# Designing a minibinder against acetate-CoA ligase

The target is acetate-CoA ligase from Neisseria shayeganii, possibly just one domain of it.

Target sequence: MIKVHKDGQYLIVHESTEQGHAKLGWNVVERDLPDEAEAMPLDPHKLGTAALKAELAARQIEVPEGAKKADLVALLEAALAAEGGGHD

Starting design: SLRERIMEIAIRGFGQAQLLSPFLQRAYDFFFNAMQKAAGDERKFRRVAREFLDAAEDFLKLIRPKSERQRRLVEEARRAMERIKELLRSN

Predicted starting complex, target first:
Amino acid sequence: MIKVHKDGQYLIVHESTEQGHAKLGWNVVERDLPDEAEAMPLDPHKLGTAALKAELAARQIEVPEGAKKADLVALLEAALAAEGGGHD
Amino acid sequence: SLRERIMEIAIRGFGQAQLLSPFLQRAYDFFFNAMQKAAGDERKFRRVAREFLDAAEDFLKLIRPKSERQRRLVEEARRAMERIKELLRSN
Repeated sequence: MIKVHKDGQYLIVHESTEQGHAKLGWNVVERDLPDEAEAMPLDPHKLGTAALKAELAARQIEVPEGAKKADLVALLEAALAAEGGGHD
Repeated sequence: SLRERIMEIAIRGFGQAQLLSPFLQRAYDFFFNAMQKAAGDERKFRRVAREFLDAAEDFLKLIRPKSERQRRLVEEARRAMERIKELLRSN
């Protein structure tokens, strides 16, 4: 994570967004901040297509051409099951 | 420009709130970058911005604020969503 500043305001954002924030006048003031995101339960069936795409992108999972919502749900369910790391 | 105004509203409205949820944080990162890539194409930008609002709605609903500060951050994000929706409705 990086810390950015504009007009007396500070934000902590992901380093992949640095260039976009800089184009809008937000300057980096600190780098290499920890990502403290916690694992949280998620039900893919309660998400719309846009939310599903964001979660799949974060996992670097490619979305097939013409994928429907059910396809996105199935992909995310499989990824979450693998992350759960249980017996299966 | 409309793009710059929408992006600034999103940054100031979600910049702190996105730290309350890993889901909202990932949606912010993904759609922020997608909106920037669409900078030269207003139709694509508007479509991606609407997708961001859809994802943000889904993930904001999952946040259970634990303090008055967290409640204010969620409320600020929701106000930013409404302002962006208004800007997207005009033309």

The starting design is a 91-residue minibinder that meets the target with three helices. Helix 1 sets Ile11 against the target's His21, Leu24 and Trp26, while its Glu8 and Arg12 form salt bridges with the target's Lys6 and Asp7. Helix 2 spans two target surfaces: its Tyr28 and Phe32 lie by the target's His21, and its Phe30 and Phe31 face the target helix bearing Ala50 and Ala54. Helix 3 brings Ala55, Asp58 and Phe59 to the area around the target's Ala51.

None of these binders has been made or assayed, so all structures and binding effects are computed predictions.

## 1. Position 58

With glycine in place of the binder's Asp58, the candidate is predicted to be a far inferior binder. In helix 3, the aspartate rests against the target's Leu47 and Ala51 and hydrogen bonds to the backbone of Gly48. Glycine keeps none of this, and its flexibility may also loosen the helix. The starting design remains the best design so far.

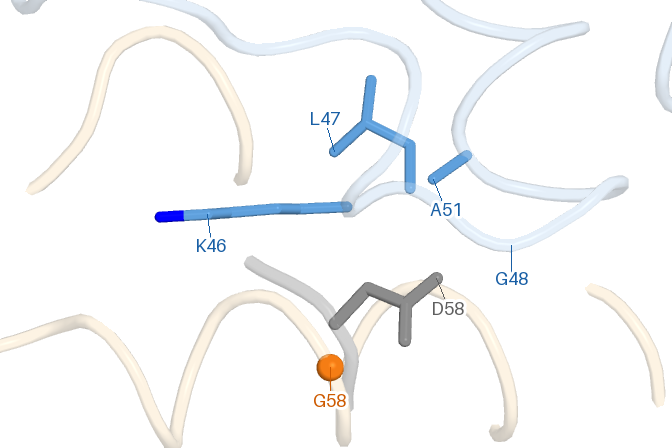
Glycine in place of binder Asp58 near target Leu47, Gly48 and Ala51, with the old side chain gray, the new residue orange and the target blue. Here and below, any dashes link polar atoms that lie close in one sampled model; only those that persist from model to model count as bonds in the text.

## 2. Positions 8, 16 and 31

Asparagine in place of the binder's Glu8, tyrosine in place of Gln16 and leucine in place of Phe31 together signal a large predicted affinity loss. Beforehand, Glu8 pairs with the target's Lys6, Gln16 grazes the target's Tyr10 and Leu11, and Phe31 covers the target's Ala50. The candidate has no reliably modelled placement, so we cannot describe new contacts or blame one substitution. It is dropped.

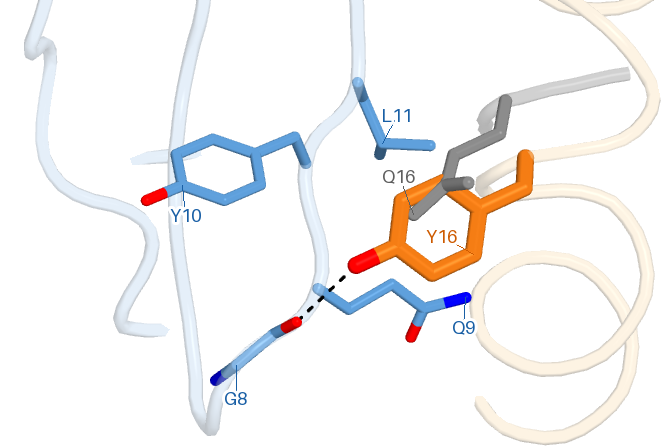
Tyrosine in place of binder Gln16, with target Gln9, Tyr10 and Leu11.

## 3. Position 19

The candidate with asparagine in place of the binder's Leu19 is predicted to bind the target better. This helix 1 leucine only brushes the target's Met1 and Ile12, whereas asparagine hydrogen bonds to the Ile12 backbone. A small amide plausibly suits an available backbone group on a strand better than a hydrophobic side chain does. The binder's Gln25 also settles against the target's Met1. This becomes the best design so far.

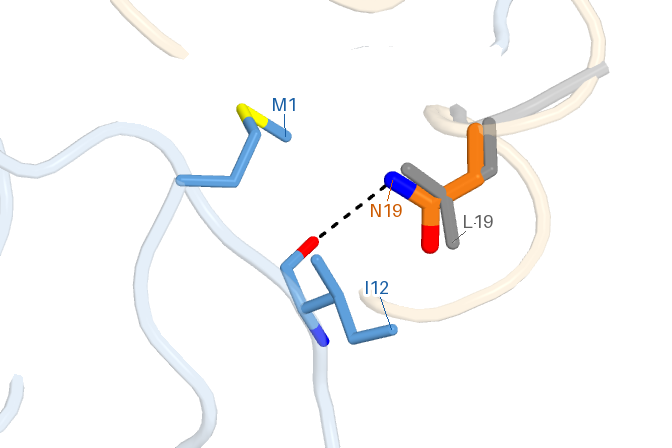
Asparagine in place of binder Leu19, with target Met1 and Ile12.

## 4. Positions 11, 32 and 59

With valine in place of the binder's Ile11, leucine in place of Phe32 and valine in place of Phe59, we expect a much poorer binder. Each helix gives up hydrophobic bulk. On the target, position 11 loses Leu24, position 32 retains only Gly20, and position 59 trades Leu47, Ala51 and Glu55 for Met40. The binder shifts as a whole, perhaps because the smaller side chains no longer fill the same surfaces. None is kept.

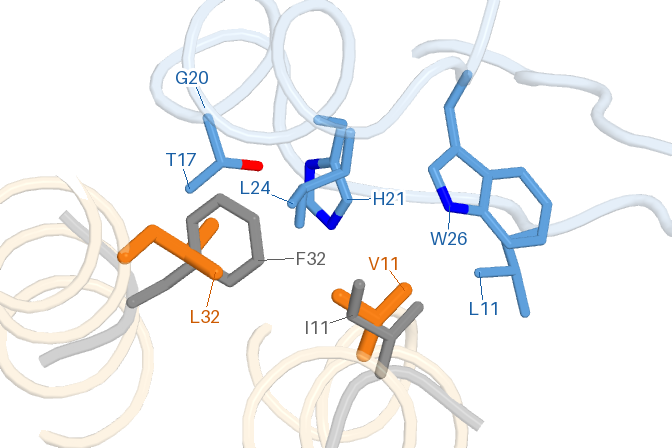
Leucine in place of binder Phe32 and valine in place of Ile11, with target Gly20, His21, Leu24 and Trp26.

## 5. Position 39

For glutamate in place of the binder's Ala39, the forecast is little change in affinity. The alanine sits in a loop without any lasting target contact. Glutamate offers a complementary charge to the target's Lys23 but only just reaches it, which probably explains the lack of effect. Alanine stays.

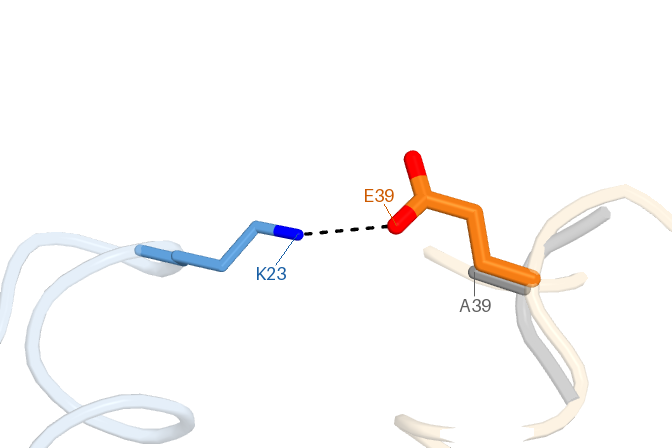
Glutamate in place of binder Ala39, with target Lys23.

## 6. Position 58

The candidate with tyrosine in place of the binder's Asp58 is predicted to bind far worse. Tyrosine still touches the target's Leu47, but loses Ala51 and exchanges the backbone hydrogen bond to Gly48 for one to Lys46. Farther away, the binder's Tyr28 lets go of the target's His21. Since glycine also fares badly, the site seems to favor aspartate's particular reach and bonding. Aspartate stays.

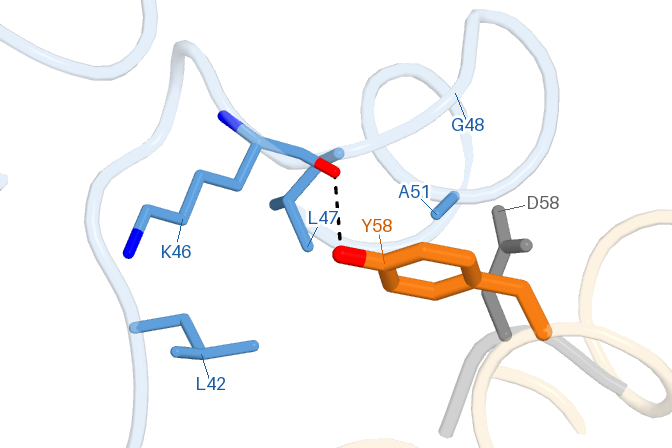
Tyrosine in place of binder Asp58, with target Lys46, Leu47, Gly48 and Ala51.

## 7. Position 54

With glutamate in place of the binder's Asp54, the model gives a roughly equivalent binder. Both acids merely skim the target's Ala50 from helix 3. The charge is the same and the extra methylene finds no new partner, so the substitution is not adopted.

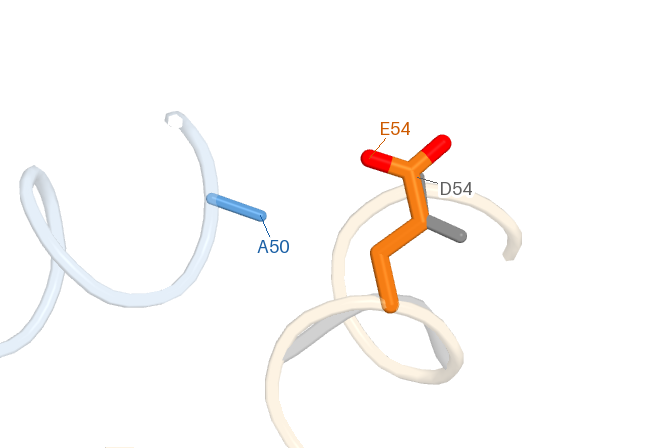
Glutamate in place of binder Asp54, with target Ala50.

## 8. Position 25

Leucine in place of the binder's Gln25 points to a predicted affinity loss. Either side chain lies against the target's Met1 from helix 2, and the binder's Asp29 and Asn33 even gain hydrogen bonds to the target's Ser16. The contacts do not explain the decline. Glutamine stays.

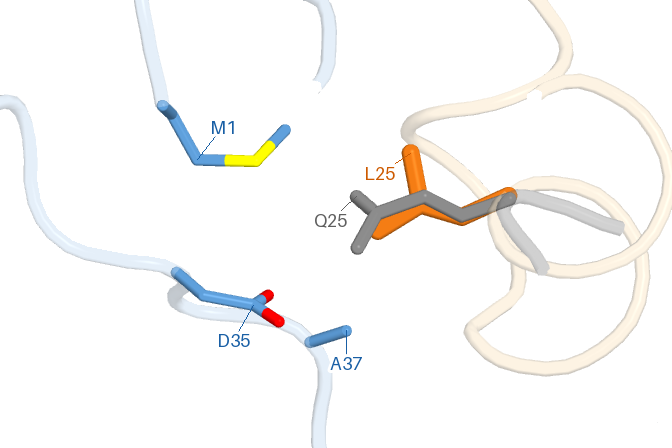
Leucine in place of binder Gln25, with target Met1, Asp35 and Ala37.

## 9. Position 29

The candidate with threonine in place of the binder's Asp29 is computed to bind better. In helix 2, aspartate touches the target's His14 and Thr17, while threonine touches only His14. The binder's Asn33 gains a hydrogen bond to the target's Ser16, and its Phe32 loses the target's Leu24. That Ser16 bond also appears in the less favorable candidate 8, so it is a doubtful explanation. A neutral side chain may simply be easier to bury here. This is now the best design so far.

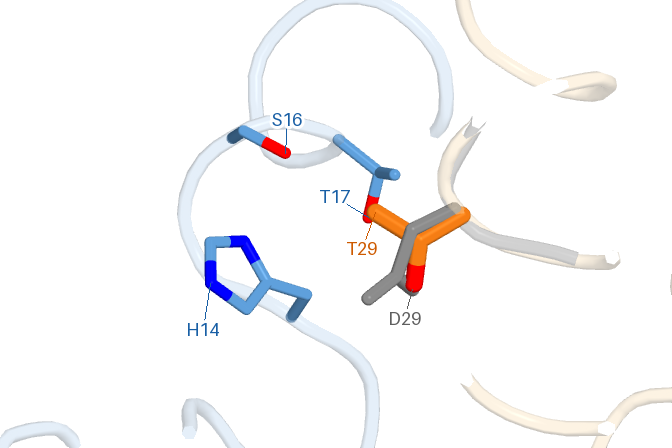
Threonine in place of binder Asp29, with target His14, Ser16 and Thr17.

## 10. Positions 28, 32 and 59

With leucine in place of the binder's Tyr28, isoleucine in place of Phe32 and leucine in place of Phe59, the predicted result is a far inferior binder. Position 28 loses both its packing and its hydrogen bond with the target's His21. Position 32 leaves the target's Gly20, and position 59 holds only the target's Ala51. Aliphatic side chains seem to cover less than the rings do, though each one's share of the loss is unknown. All are discarded.

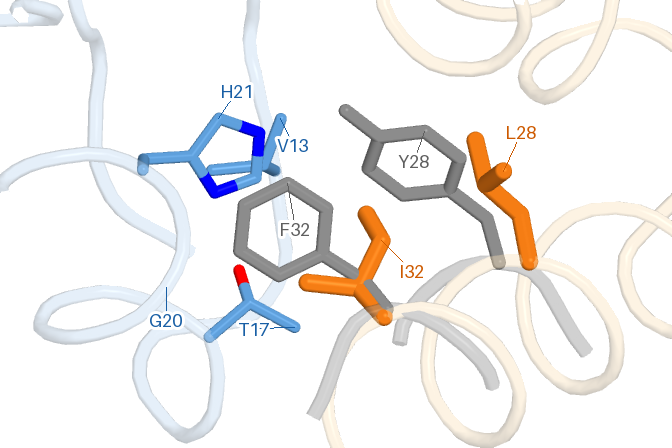
Isoleucine in place of binder Phe32 and leucine in place of Tyr28, with target Thr17, Gly20 and His21.

## 11. Position 27

Valine in place of the binder's Ala27 signals a large predicted drop in affinity. Both residues make only glancing contact with the target's Ala54, although the binder's Asp58 now loses the target's Leu47. These contacts hardly account for so large an effect; a branched side chain may crowd helix 2 against its neighbors. Alanine stays.

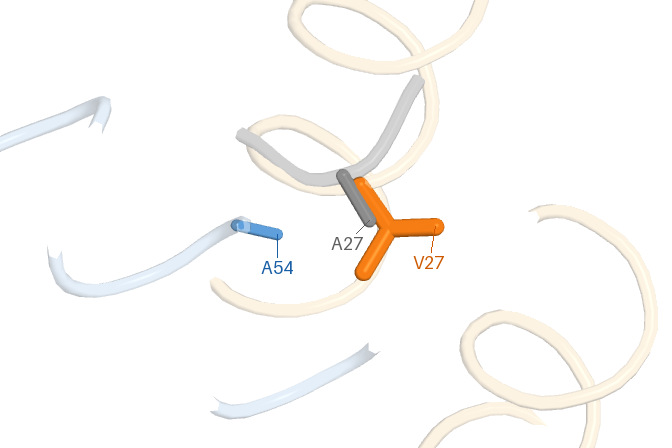
Valine in place of binder Ala27, with target Ala54.

## 12. Positions 29, 32 and 51

The candidate with serine in place of the binder's Thr29, tyrosine in place of Phe32 and tyrosine in place of Glu51 is expected to bind far worse. The original residues meet, respectively, the target's His14, its Thr17, Gly20 and His21 patch, and its Lys53. Tyrosine cannot reproduce the salt bridge to that lysine, but no trustworthy complex emerges, so the cause remains open. The candidate is set aside.

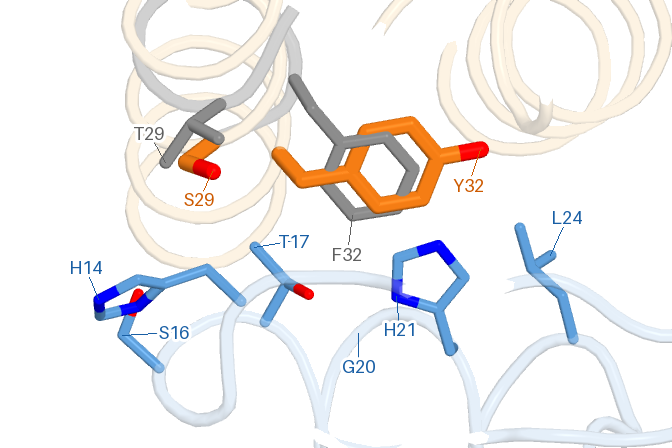
Tyrosine in place of binder Phe32 and serine in place of Thr29, with target His14, Thr17, Gly20 and His21.

## 13. Position 39

With glutamate in place of the binder's Ala39, now alongside Thr29, the prediction is again an equivalent binder. The loop glutamate makes only fleeting contact with the target's Lys23, where alanine makes no steady contact at all. Having an opposite charge nearby is apparently not enough, and alanine stays.

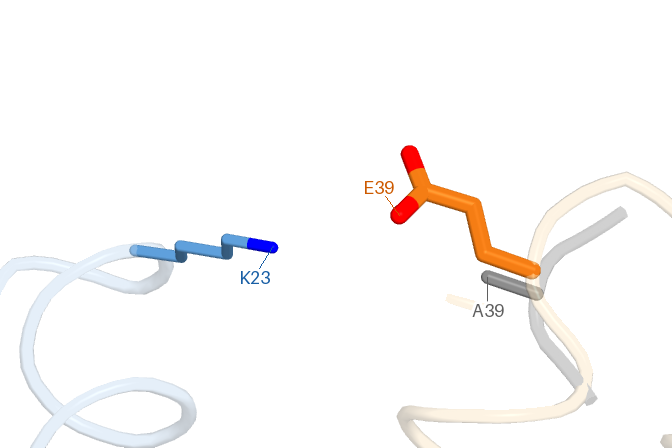
Glutamate in place of binder Ala39 in the Thr29 design, with target Lys23.

## 14. Position 59

For leucine in place of the binder's Phe59, the forecast is an affinity loss. The ring spans the target's Leu47, Ala51 and Glu55, while leucine reaches only Ala51. The binder's adjacent Asp58 also loses its packing against the target's Leu47 and Ala51. This isolates one substitution from candidate 10 and suggests that the ring helps seat helix 3. Phenylalanine stays.

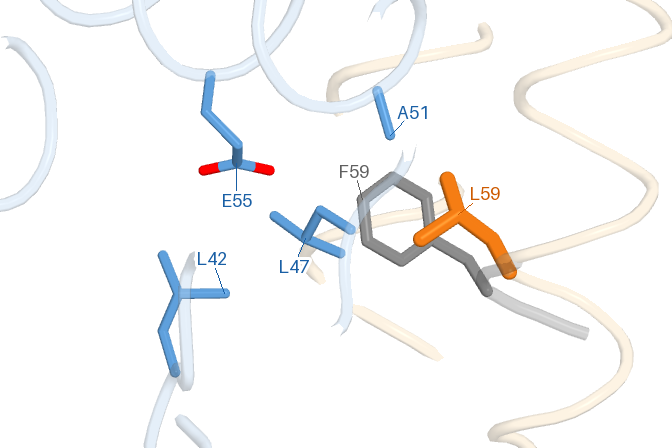
Leucine in place of binder Phe59, with target Leu47, Ala51 and Glu55.

## 15. Positions 31, 39 and 48

The candidate with tyrosine in place of the binder's Phe31, glutamate in place of Ala39 and alanine in place of Val48 is predicted to bind better. Tyrosine keeps the ring on the target's Ala50 and adds a hydrogen bond to its backbone. Glu39 now forms a salt bridge with the target's Lys23, while position 48 in helix 3 has no steady target contact either way. Glutamate alone makes little difference, so tyrosine is an appealing explanation, but no candidate isolates it. All three enter the best design so far.

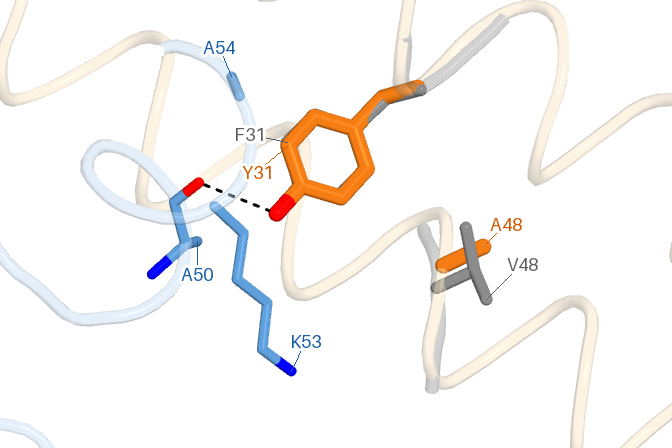
Tyrosine in place of binder Phe31 and alanine in place of Val48, with target Ala50, Lys53 and Ala54.

## 16. Position 31

With leucine in place of the binder's Tyr31, the model gives a much weaker binder. Both the packing and the hydrogen bond at the target's Ala50 disappear. Along helix 2, the binder's Phe30 loses the target's Lys53, and its Asn33 loses the target's Ser16 and Thr17. Leucine is probably too short to do the ring's job. Tyrosine stays.

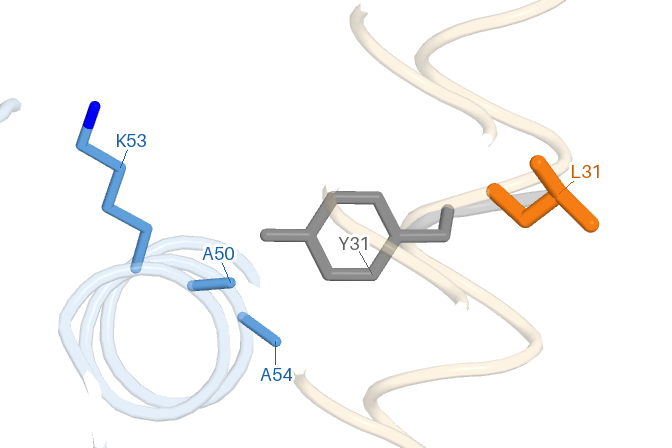
Leucine in place of binder Tyr31, with target Ala50, Lys53 and Ala54.

## 17. Position 33

Threonine in place of the binder's Asn33 suggests little predicted change in affinity. Asparagine hydrogen bonds to the target's Ser16 and leans on Thr17, whereas threonine only grazes Thr17. That hydrogen bond therefore seems to contribute little, perhaps because water can satisfy the same groups. Asparagine is retained.

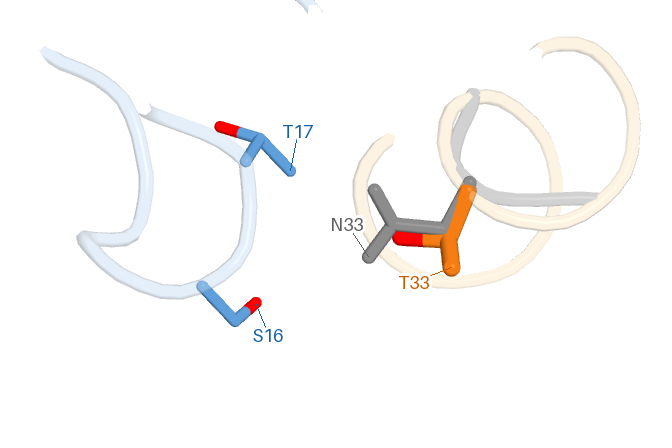
Threonine in place of binder Asn33, with target Ser16 and Thr17.

## 18. Positions 8, 51 and 55

The candidate with methionine in place of the binder's Glu8, aspartate in place of Glu51 and isoleucine in place of Ala55 is predicted to bind far worse. Methionine exchanges the salt bridge with the target's Lys6 for contact with Leu24. The shorter Asp51 loses the target's Ala50 and Lys53. Ile55 still meets the target's Ala50 and Ala51, but the binder's Asp58 loses the target's Leu47. Lost charge pairs or added bulk could be responsible, and none of the substitutions is kept.

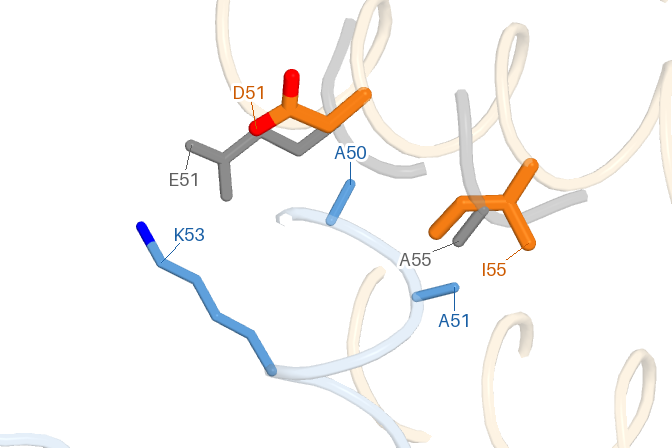
Isoleucine in place of binder Ala55 and aspartate in place of Glu51, with target Ala50, Ala51 and Lys53.

## What this target wants from a binder

The best design overall is candidate 15, carrying Asn19, Thr29, Tyr31, Glu39 and Ala48. It is predicted to bind far better than the starting design, with a confidently modelled interface.

Final design: SLRERIMEIAIRGFGQAQNLSPFLQRAYTFYFNAMQKAEGDERKFRRAAREFLDAAEDFLKLIRPKSERQRRLVEEARRAMERIKELLRSN

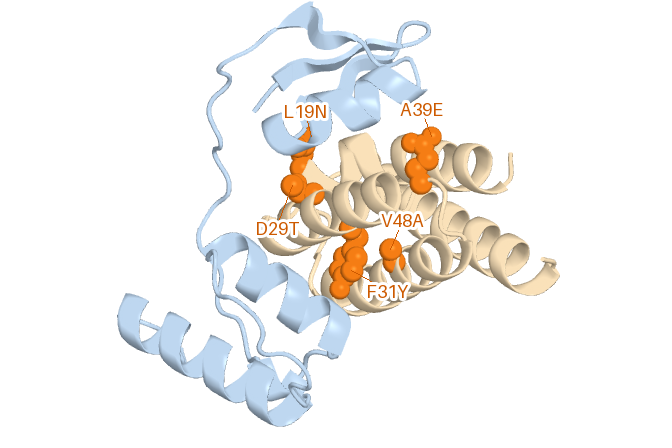
The final complex, with the target pale blue, the binder pale orange and side chains that differ from the start as orange spheres.

The predictions favor aromatic rings against the target's alanine-rich helix: tyrosine at binder position 31 over Ala50, and phenylalanine at position 59 across Leu47, Ala51 and Glu55. They also favor compact polar groups that meet the target backbone, namely binder Asp58 at Gly48 and binder Asn19 at Ile12, along with threonine at position 29 beside the target's His14.

The binder's Ile11, Tyr28 and Phe32 around the target's His21 appear worth preserving, as do its Glu8 and Glu51 opposite the target's Lys6 and Lys53, though these are only altered in combinations. Binder positions 33, 39 and 54 tolerate the alternatives tried.

The predictions disfavor leucine at binder positions 25, 31 and 59, glycine or tyrosine at 58, and valine for the small alanine at 27.